A lysine in a loop of the target, the DUF4176 domain-containing protein from Aggregatibacter kilianii, marked the site where both chains of an antibody Fv converged. All structures and outcomes described here were computed, and none was measured.

Target sequence: MLPLGSVVRLKDSIENAKLLIIARLVVVERDGVEGYFEYAACPHAIGANEKVFFYFNEEDILHIYFKGYVDEIELELNQLHEDTIRKTKLPRLKIRK

Starting design: VH: QVQLVQSGAEVKKPGSSVKVSCKASGGTSSNIDISWVRQAPGQGLEWMGWINANQGKINYAQKFQGRVIITADESSNTAYMELNSLKSEDTAVYYCAKDKDYYYDGRYYSSIQGYAIWGQGTMVTVSS VL: DIVLTQTPLSLPVSLGDQASISCRSSQSLLHQSIPTWRHWYLQKPGQSPKLLIYKTSKRASGVPDRFSGSGSGTDFTLKISRVEAEDLGVYFCSQEDMTGPTTFGAGTKLELK

Modelled complex:
């Protein structure tokens, strides 16, 4: 998984919007379905000010402009999150609803 | 309404094994999504493990890893918990419990709403 | 791993009293990155546990509105606005994560003075 603070563009983004990843393993409820997305992001230029968040998965990323900060804790988090995805009781949700 | 009915009480010797059954009935789902929780006399609740047969997933509490085997028989809508190498400390009421199910993308999943449905409990007594 | 510290362990009341039971979650910084959910159960003598409150503040089906739950950060609380005889028993807080494991608190015995 990408580190927090990574800046990406999605495959079907309008106007090449740059997104700042601010959360991982985000659980949401959509249409009575409780599931997770691998990432949540806000617009890079605005940040979280307008509370507009984009939820997506690794497969939705077209381009990575910047990878966030990585240290020993981030490496441990990656292993934990990969284990969590493998074990989770929740479905992975797909974009484009 | 879904009901969970467990097998009857058992008296076991130390070093033996016990296999407790938990049959789900009254629901519209064939999904087996069952957790096992035990309670020693006068003590609190202790999570042992979980199975979801539809997802093909099993998770055991570290304390019981290597001693507990949780299985399912989808044709009979029954889950089983087998505890091996029994000790006197394993004397407890063993419960099966489940979250609410929902259907998504061809599979049944648990909603994360706590254990809304519990079996009646199975007393297992381990004594010499 | 996750530890739930439940207080008090015994709560003597008179019928009609307000009651409050607290639970504190302690887990590693790494495990705080995984979504978790908090619930409350009541176990009456000789019975299976019964779900009262799920996801911190939502009442389970058939649970009277005198039961309420709240929480912020690592702390969550169950309140009973007016204790009735049928409310006596042992209350357990719990926390689960998205992989299925559930941790229970030690329990609070709600009993008559």
């Amino acid at each position: 998984m990408l580190p927090l603070g990574s800046v990406v563009r999605l495959k079907d983004s309008i106007e090449n919007a740059k997104l700042l990843i601010i959360a991982r393993l985000v659980v949401v409820e959509r249409d009575g379905v409780e599931g997770y997305f691998e990432y949540a992001a806000c617009p890079h230029a605005i940040g979280a000010n307008e509370k507009v968040f984009f939820y997506f998965n690794e497969e939705d990323i077209l381009h990575i402009y910047f990878k966030g900060y990585v240290d020993e804790i981030e490496l441990e988090l990656n292993q934990l999150h990969e284990d969590t995805i493998r074990k989770t009781k929740l479905p992975r949700l797909k974009i484009r609803k | 309404q879904v009901q969970l009915v467990q097998s009857g009480a058992e008296v076991k010797k130390p070093g033996s094994s016990v296999k407790v059954s938990c049959k789900a009935s009254g629901g519209t789902s064939s999904n087996i999504d069952i957790s096992w929780v035990r309670q020693a006399p006068g003590q609190g609740l202790e999570w042992m493990g979980w199975i979801n047969a539809n997802q093909g997933k099993i998770n055991y509490a570290q304390k019981f890893q290597g001693r507990v085997i949780i299985t399912a028989d989808e044709s009979s809508n029954t889950a089983y918990m087998e505890l091996n190498s029994l000790k006197s400390e394993d004397t407890a009421v063993y419960y099966c419990a489940k979250d609410k199910d929902y259907y998504y993308d061809g599979r049944y999943y648990s909603s994360i709403q706590g254990y809304a449905i519990w079996g009646q409990g199975t007393m297992v007594t381990v004594s010499s | 791993d996750i530890v739930l510290t439940q207080t008090p362990l015994s709560l003597p009341v008179s019928l009609g009293d307000q009651a409050s039971i607290s639970c504190r979650s302690s887990q590693s910084l790494l495990h705080q990155s995984i979504p978790t959910w908090r619930h409350w159960y009541l176990q009456k003598p000789g019975q299976s546990p019964k779900l009262l409150i799920y996801k911190t503040s939502k009442r389970a089906s058939g649970v009277p509105d005198r039961f309420s739950g709240s929480g912020s950060g690592t702390d969550f609380t169950l309140k009973i606005s007016r204790v009735e005889a049928e409310d006596l028993g042992v209350y357990f807080c719990s926390q689960e994560d998205m992989t299925g494991p559930t941790t229970f608190g030690a329990g609070t015995k709600l009993e008559l003075k």

Numbering is sequential along each chain. Binder residues carry the prefix VH or VL, and all others belong to the target. In the starting model the lysine, K89, formed salt bridges with VH D99 and VL E96 and lay against VH W50 and VH I112. CDR-H3 tyrosines covered V33, L90, P91 and L93, while CDR-L1 reached V27 and the helix from E76 to T84. In CDR-L3, VL M98 sat among Y36, T84, T88 and L90. Each variant was made from and compared with the reference, meaning the best design so far, initially the starting one.

The variant VH Y104→S + VL L30→M + VL I34→T ranked lower than the reference. VH Y104 had covered V33, P91 and L93, whereas serine only grazed D31 and V33, and the neighboring salt bridge from VH D105 to K94 disappeared. Both VL replacements kept their helix contacts, with methionine adding L80. The loss of nonpolar cover in CDR-H3 was a plausible cause, though it was not isolated.

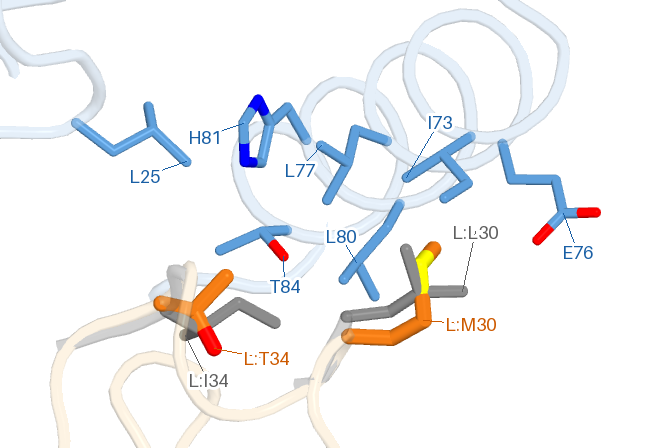
VL L30→M and VL I34→T near target E76, L77, L80 and T84, with old side chains in gray, new ones in orange and target residues in blue. Each close-up shows one of several predicted models, with close polar atoms joined by dashes; a bond that most other predictions lack is treated as absent in the text.

VH N54→D + VL P35→K + VL W37→Y was predicted to improve binding and became the reference. In CDR-L1, tryptophan had rested on V27, while tyrosine lay against E34 and hydrogen-bonded to it. VL K35 kept the proline's contact with V27 but not L25, and VH position 54 stayed off the target. Pairing a hydroxyl with an acidic side chain may have supplied the gain, although VH I112 lost its backbone hydrogen bond to E34.

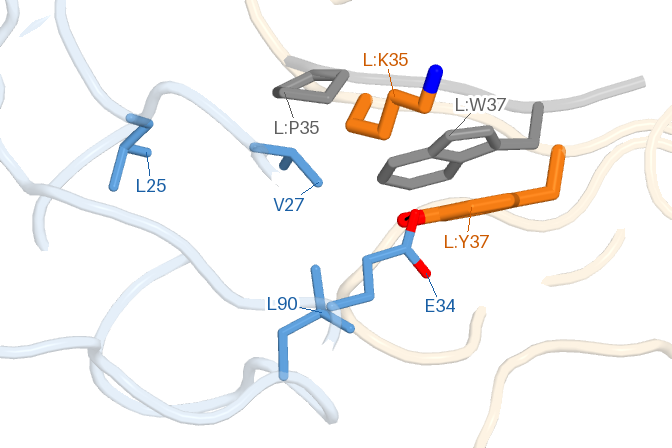
VL W37→Y and VL P35→K with target L25, V27, E34 and L90.

In CDR-L3, VL M98→Q + VL T99→W was predicted to be deleterious. Glutamine retained L90 and the backbone pairing with K89, but gave up V27, Y36, T84 and the hydrogen bond to T88. Tryptophan touched the same residues as threonine (T84, K87 and T88), and the VH D99 salt bridge was lost. A polar amide probably suited this largely nonpolar pocket less well than methionine.

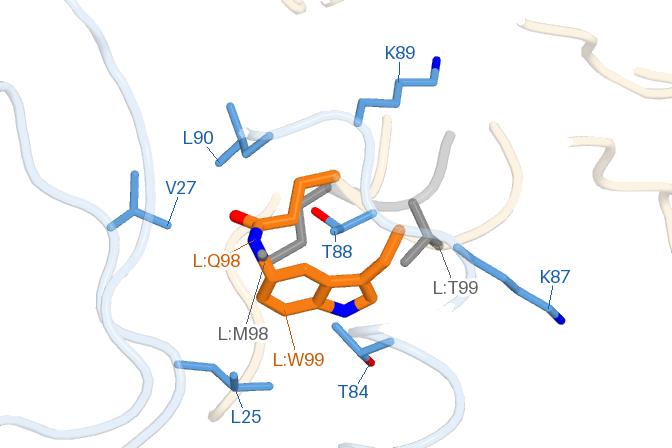
VL M98→Q and VL T99→W with target V27, T84, K87, T88, K89 and L90.

VH Q113→T + VH A116→D was predicted to be neutral and was not carried forward. Neither CDR-H3 position had a stable target contact before or after, consistent with tolerance of even an added charge.

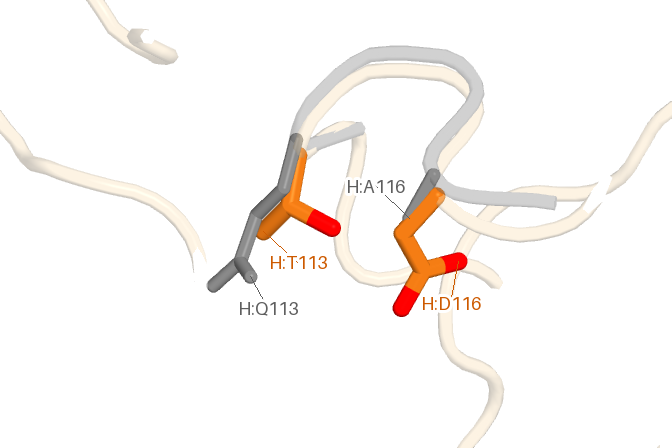
VH Q113→T and VH A116→D, with no target residue close enough to draw.

With VH Y104→D + VH I112→G + VL K35→P, the design was expected to be a much weaker binder. Aspartate exchanged the tyrosine's nonpolar contacts for salt bridges to R30 and R96, close to the like charge of D31. Glycine lost the packing on K89 and L90, while the restored proline touched V27 and L90. The binder shifted on the target, and the new charge pairs apparently did not compensate for the disrupted packing.

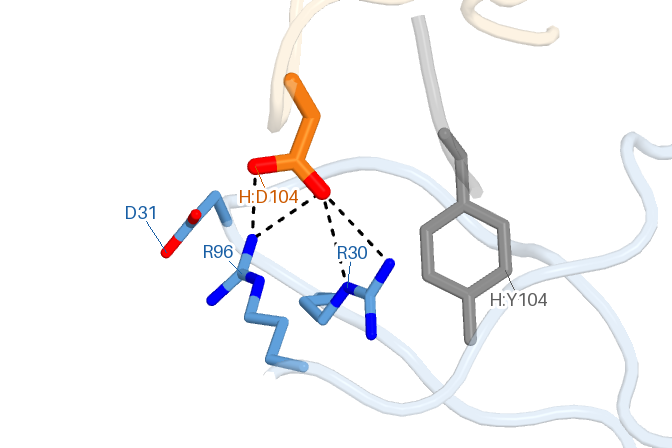
VH Y104→D near target R30, D31 and R96, with the old binder laid onto the new pose.

The CDR-L1 pair VL L30→I + VL S33→P ranked lower. Leucine had lain against E76 and L77, but isoleucine, which branches nearer the backbone, made no lasting contact. Proline still touched H81 but lost the serine's hydrogen bond to it. Either change could have loosened the loop's fit along the helix.

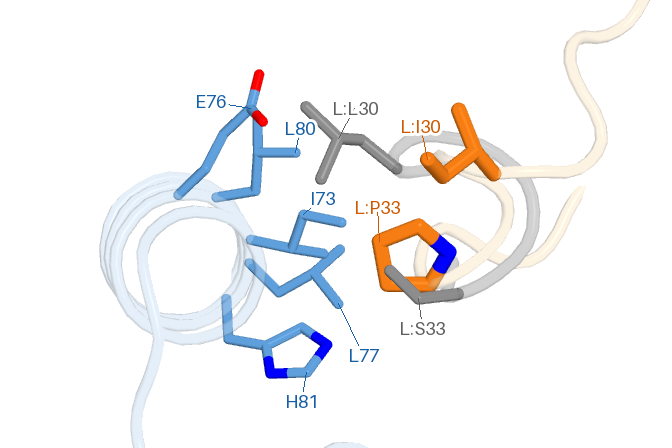
VL S33→P and VL L30→I beside target E76, L77, L80 and H81.

VH N59→D + VL L30→N + VL M98→F was predicted to impair binding severely. The variant could not be placed reliably on the target, so its contacts were unknown. In the reference, VH N59 had only brushed K87, whereas VL L30 met the helix and VL M98 filled the pocket. A polar group at the helix or a rigid ring in the pocket might have been responsible.

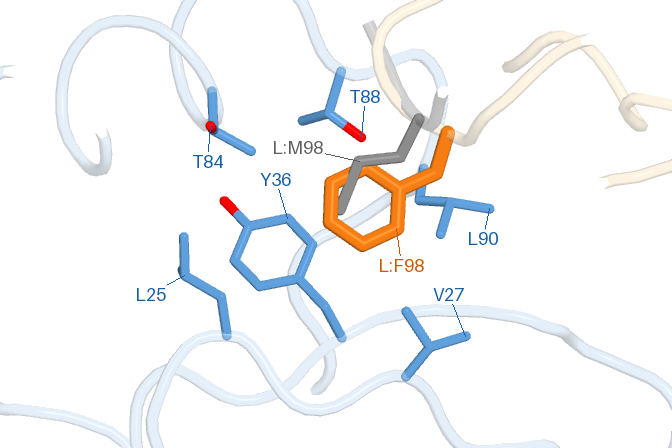
VL M98→F with target V27, Y36, T84, T88 and L90.

VH D99→E + VH I112→S was predicted to be harmless, and the reference was retained. Glutamate preserved the salt bridge to K89. Serine made only glancing contact where isoleucine had packed against K89 and L90, while VH S110 gained a hydrogen bond to K89. A large nonpolar side chain at VH position 112 thus seemed dispensable in this setting.

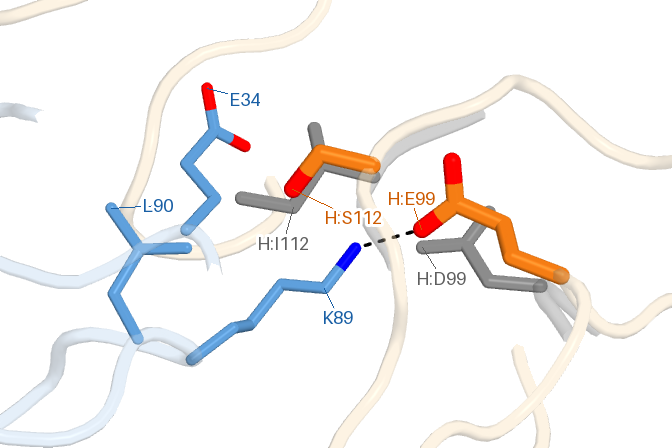
VH I112→S and VH D99→E with target E34, K89 and L90.

VH Y109→M + VH S110→G gave a design expected to be a weaker binder. The CDR-H3 tyrosine had spanned L90 and P91, but methionine reached only P91, and glycine lost most of the serine's contact with K89. Thinner coverage of this target loop probably outweighed a regained contact between VH Y102 and V33.

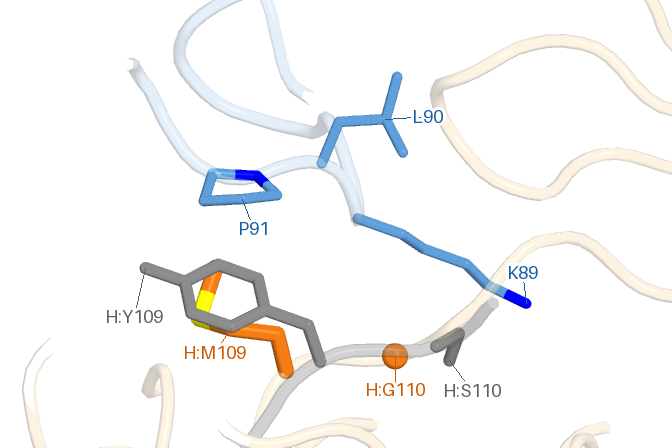
VH Y109→M and VH S110→G beside target K89, L90 and P91.

The combination VH W50→E + VH Y109→L + VL H31→Y ranked far lower. Glutamate replaced the CDR-H2 tryptophan's packing on K89 with a salt bridge, but the bridge from VL E96 was lost. Leucine held neither L90 nor P91, and VL position 31 remained at the fringe of L80. The variant appeared to have traded one charge partner for another while giving up aromatic packing around the lysine.

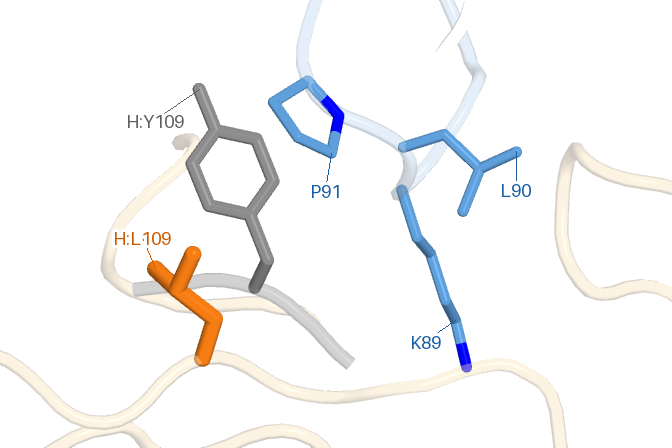
VH Y109→L with target K89, L90 and P91.

VH Y104→L + VL I34→V + VL Y37→L was predicted to be harmful. VH L104 kept P91 but not V33 or L93, and VL V34 contacted L80 in place of T84. VL L37, lacking a hydroxyl, lost the hydrogen bond to E34 and scarcely reached it. This fitted a useful role for VL Y37, without separating it from the other substitutions.

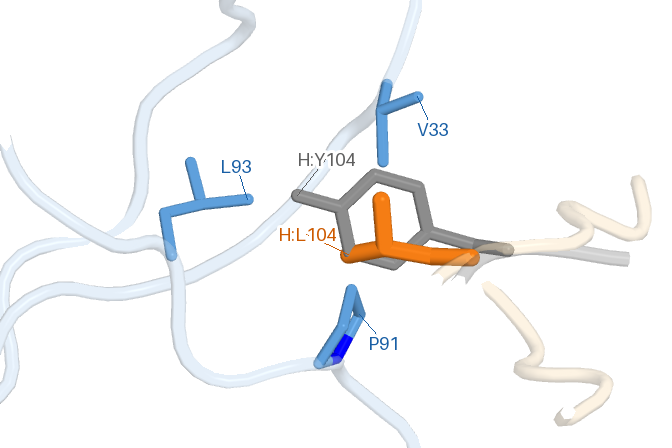
VH Y104→L with target V33, P91 and L93.

VH D99→N + VH Y104→V ranked about level with the reference and was not adopted. Asparagine gave up the salt bridge to K89, suggesting that this charge pair was dispensable while VL E96 remained. Valine settled on G32 and V33, and VH Y109 exchanged L90 for V33. An aromatic ring at VH position 104 was therefore apparently not required.

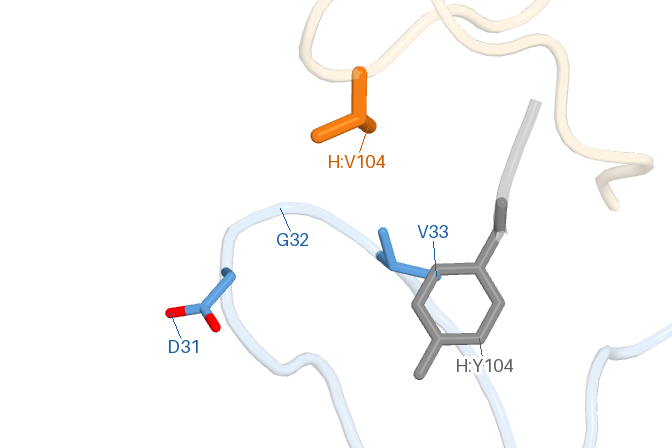
VH Y104→V near target D31, G32 and V33, with the old binder laid onto the new pose.

VH A116→P + VL H31→Q was predicted to be beneficial, and both substitutions entered the reference. Neither new residue made a stable target contact. The histidine's marginal contact with L80 vanished, as did the salt bridge from VH D99 to K89. The contacts did not explain the gain, and an effect on loop shape remained conjecture.

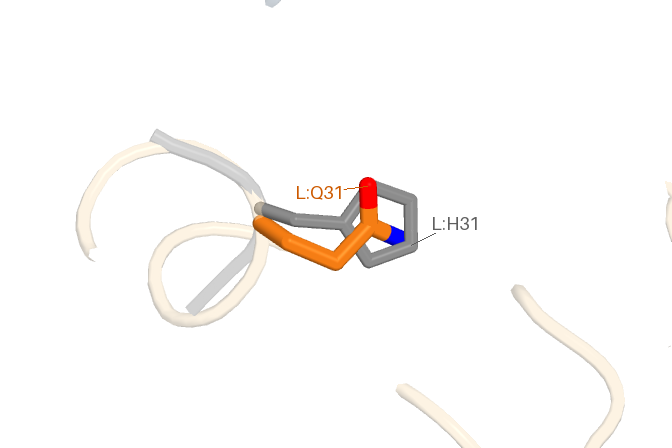
VL H31→Q, with no target residue near enough to be shown.

For VH I58→L + VH I112→L, the predicted effect was neutral, leaving the reference unchanged. VH position 58 in CDR-H2 stayed out of contact, and VH L112 reproduced the isoleucine's packing against K89 and L90, as might be expected of a similar nonpolar side chain.

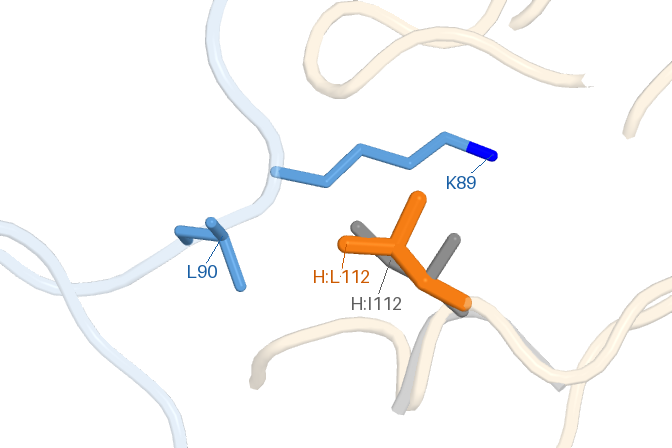
VH I112→L beside target K89 and L90.

VH S110→R + VH S111→N + VL M98→L was predicted to be strongly deleterious. Arginine still lay against K89 but brought a positive charge close to it, and VH position 111 only skimmed E34 in either form. Leucine kept the methionine's backbone hydrogen bonds and its pocket contacts apart from Y36. Repulsion at the lysine seemed the likeliest cause, although a poorer pocket fit could have contributed.

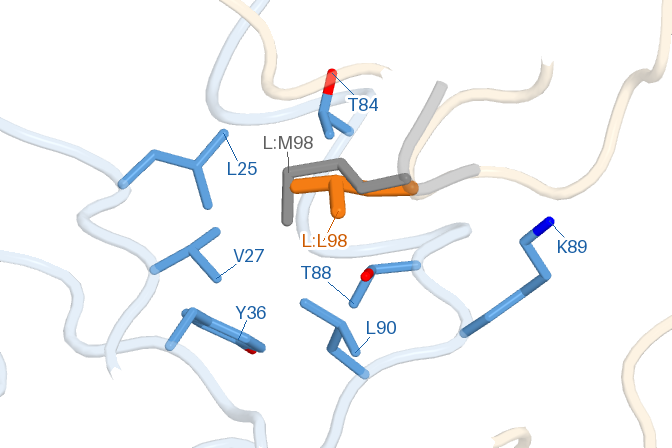
VL M98→L with target V27, Y36, T84, T88, K89 and L90.

The variant VH S35→R + VH Y102→F + VH Y109→G was expected to be a far weaker binder. Arginine placed a positive charge near K89 from a CDR-H1 position that had made no contact, and glycine uncovered L90 and P91. Phenylalanine packed against V33 and P91 more closely than tyrosine had, but this apparently could not offset the repulsion and the missing ring.

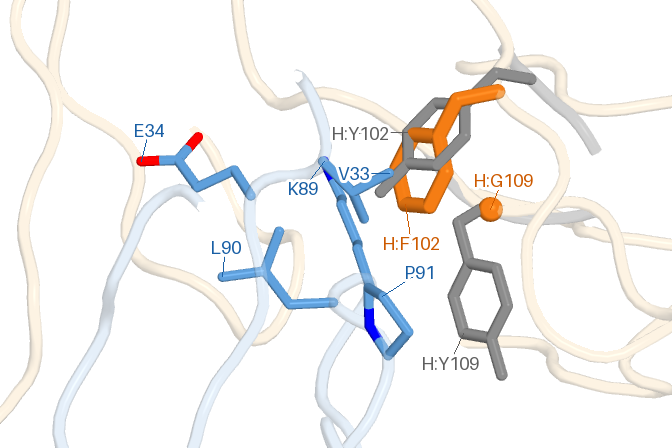
VH Y102→F and VH Y109→G with target V33, E34, K89, L90 and P91.

VH R107→D + VH Q113→S ranked lower. Neither CDR-H3 position engaged the target consistently in either design. The first substitution reversed a charge on the loop, but the contacts offered no explanation for the decline.

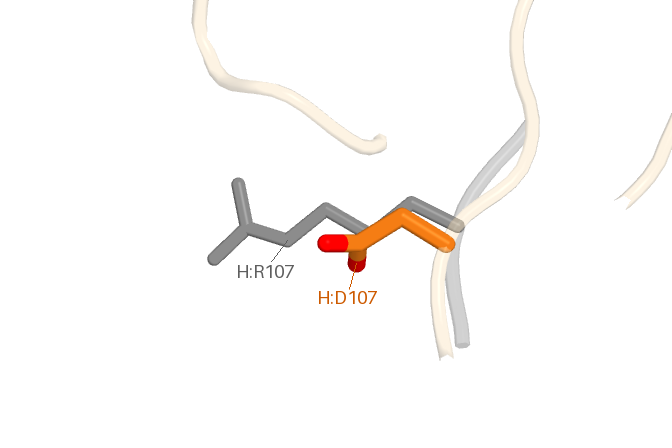
VH R107→D, with no target residue within drawing range.

VH K100→E + VH R107→S + VL E96→R was predicted to impair binding greatly. Arginine in CDR-L3 replaced the salt bridge to K89 with a like charge, while the substituted VH positions stayed off the target. K89 found a new partner in VH D33 but lost its packing with VH S110 and VH I112, and the latter also released L90. The charge reversal beside the lysine was the most direct explanation, though it was not tested alone.

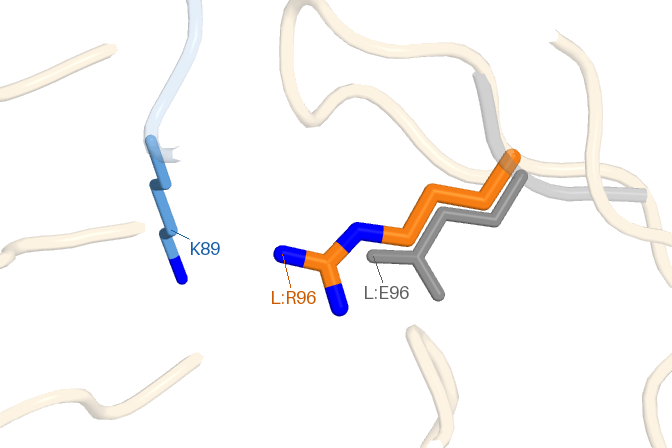
VL E96→R beside target K89.

The best design overall carried VH N54→D + VH A116→P + VL H31→Q + VL P35→K + VL W37→Y. It ranked far higher than the starting design, and its interface was predicted with moderate confidence.

Final design: VH: QVQLVQSGAEVKKPGSSVKVSCKASGGTSSNIDISWVRQAPGQGLEWMGWINADQGKINYAQKFQGRVIITADESSNTAYMELNSLKSEDTAVYYCAKDKDYYYDGRYYSSIQGYPIWGQGTMVTVSS VL: DIVLTQTPLSLPVSLGDQASISCRSSQSLLQQSIKTYRHWYLQKPGQSPKLLIYKTSKRASGVPDRFSGSGSGTDFTLKISRVEAEDLGVYFCSQEDMTGPTTFGAGTKLELK

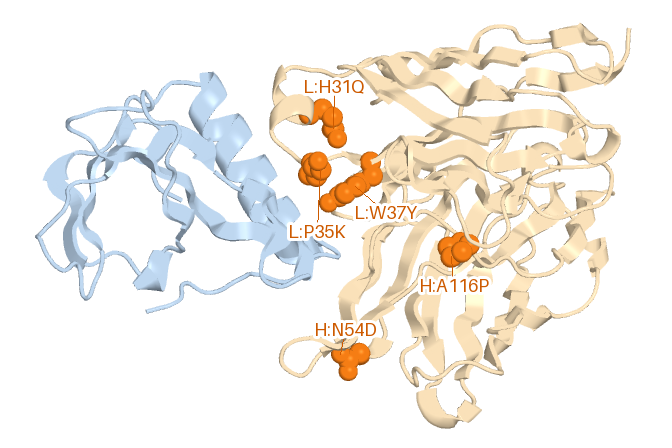
The whole final complex, with the target in pale blue, the binder in pale orange and side chains that differ from the start as orange spheres.

Taken together, the predictions favored a binder that met K89 with an acidic partner at VL E96 and enclosed it with uncharged side chains, including VH W50 and VH S110. They favored an aromatic ring at VH Y109 over L90 and P91, and a flexible nonpolar side chain at VL M98 among V27, Y36, T84 and L90, with its backbone hydrogen-bonded to the target loop. E34 was served by a hydrogen bond from VL Y37 and a salt bridge from VL K55, and the helix by leucine at VL position 30 and a small hydroxyl side chain at VL position 33. VH positions 99, 104 and 112 each tolerated some change.

The predictions disfavored positive charge near K89, since every variant that introduced it ranked far lower. They also disfavored every replacement tried for VH Y109, VL L30 and VL M98, and new salt bridges obtained at the cost of existing packing. Because substitutions were always made in combination, these preferences for individual positions remained inferences.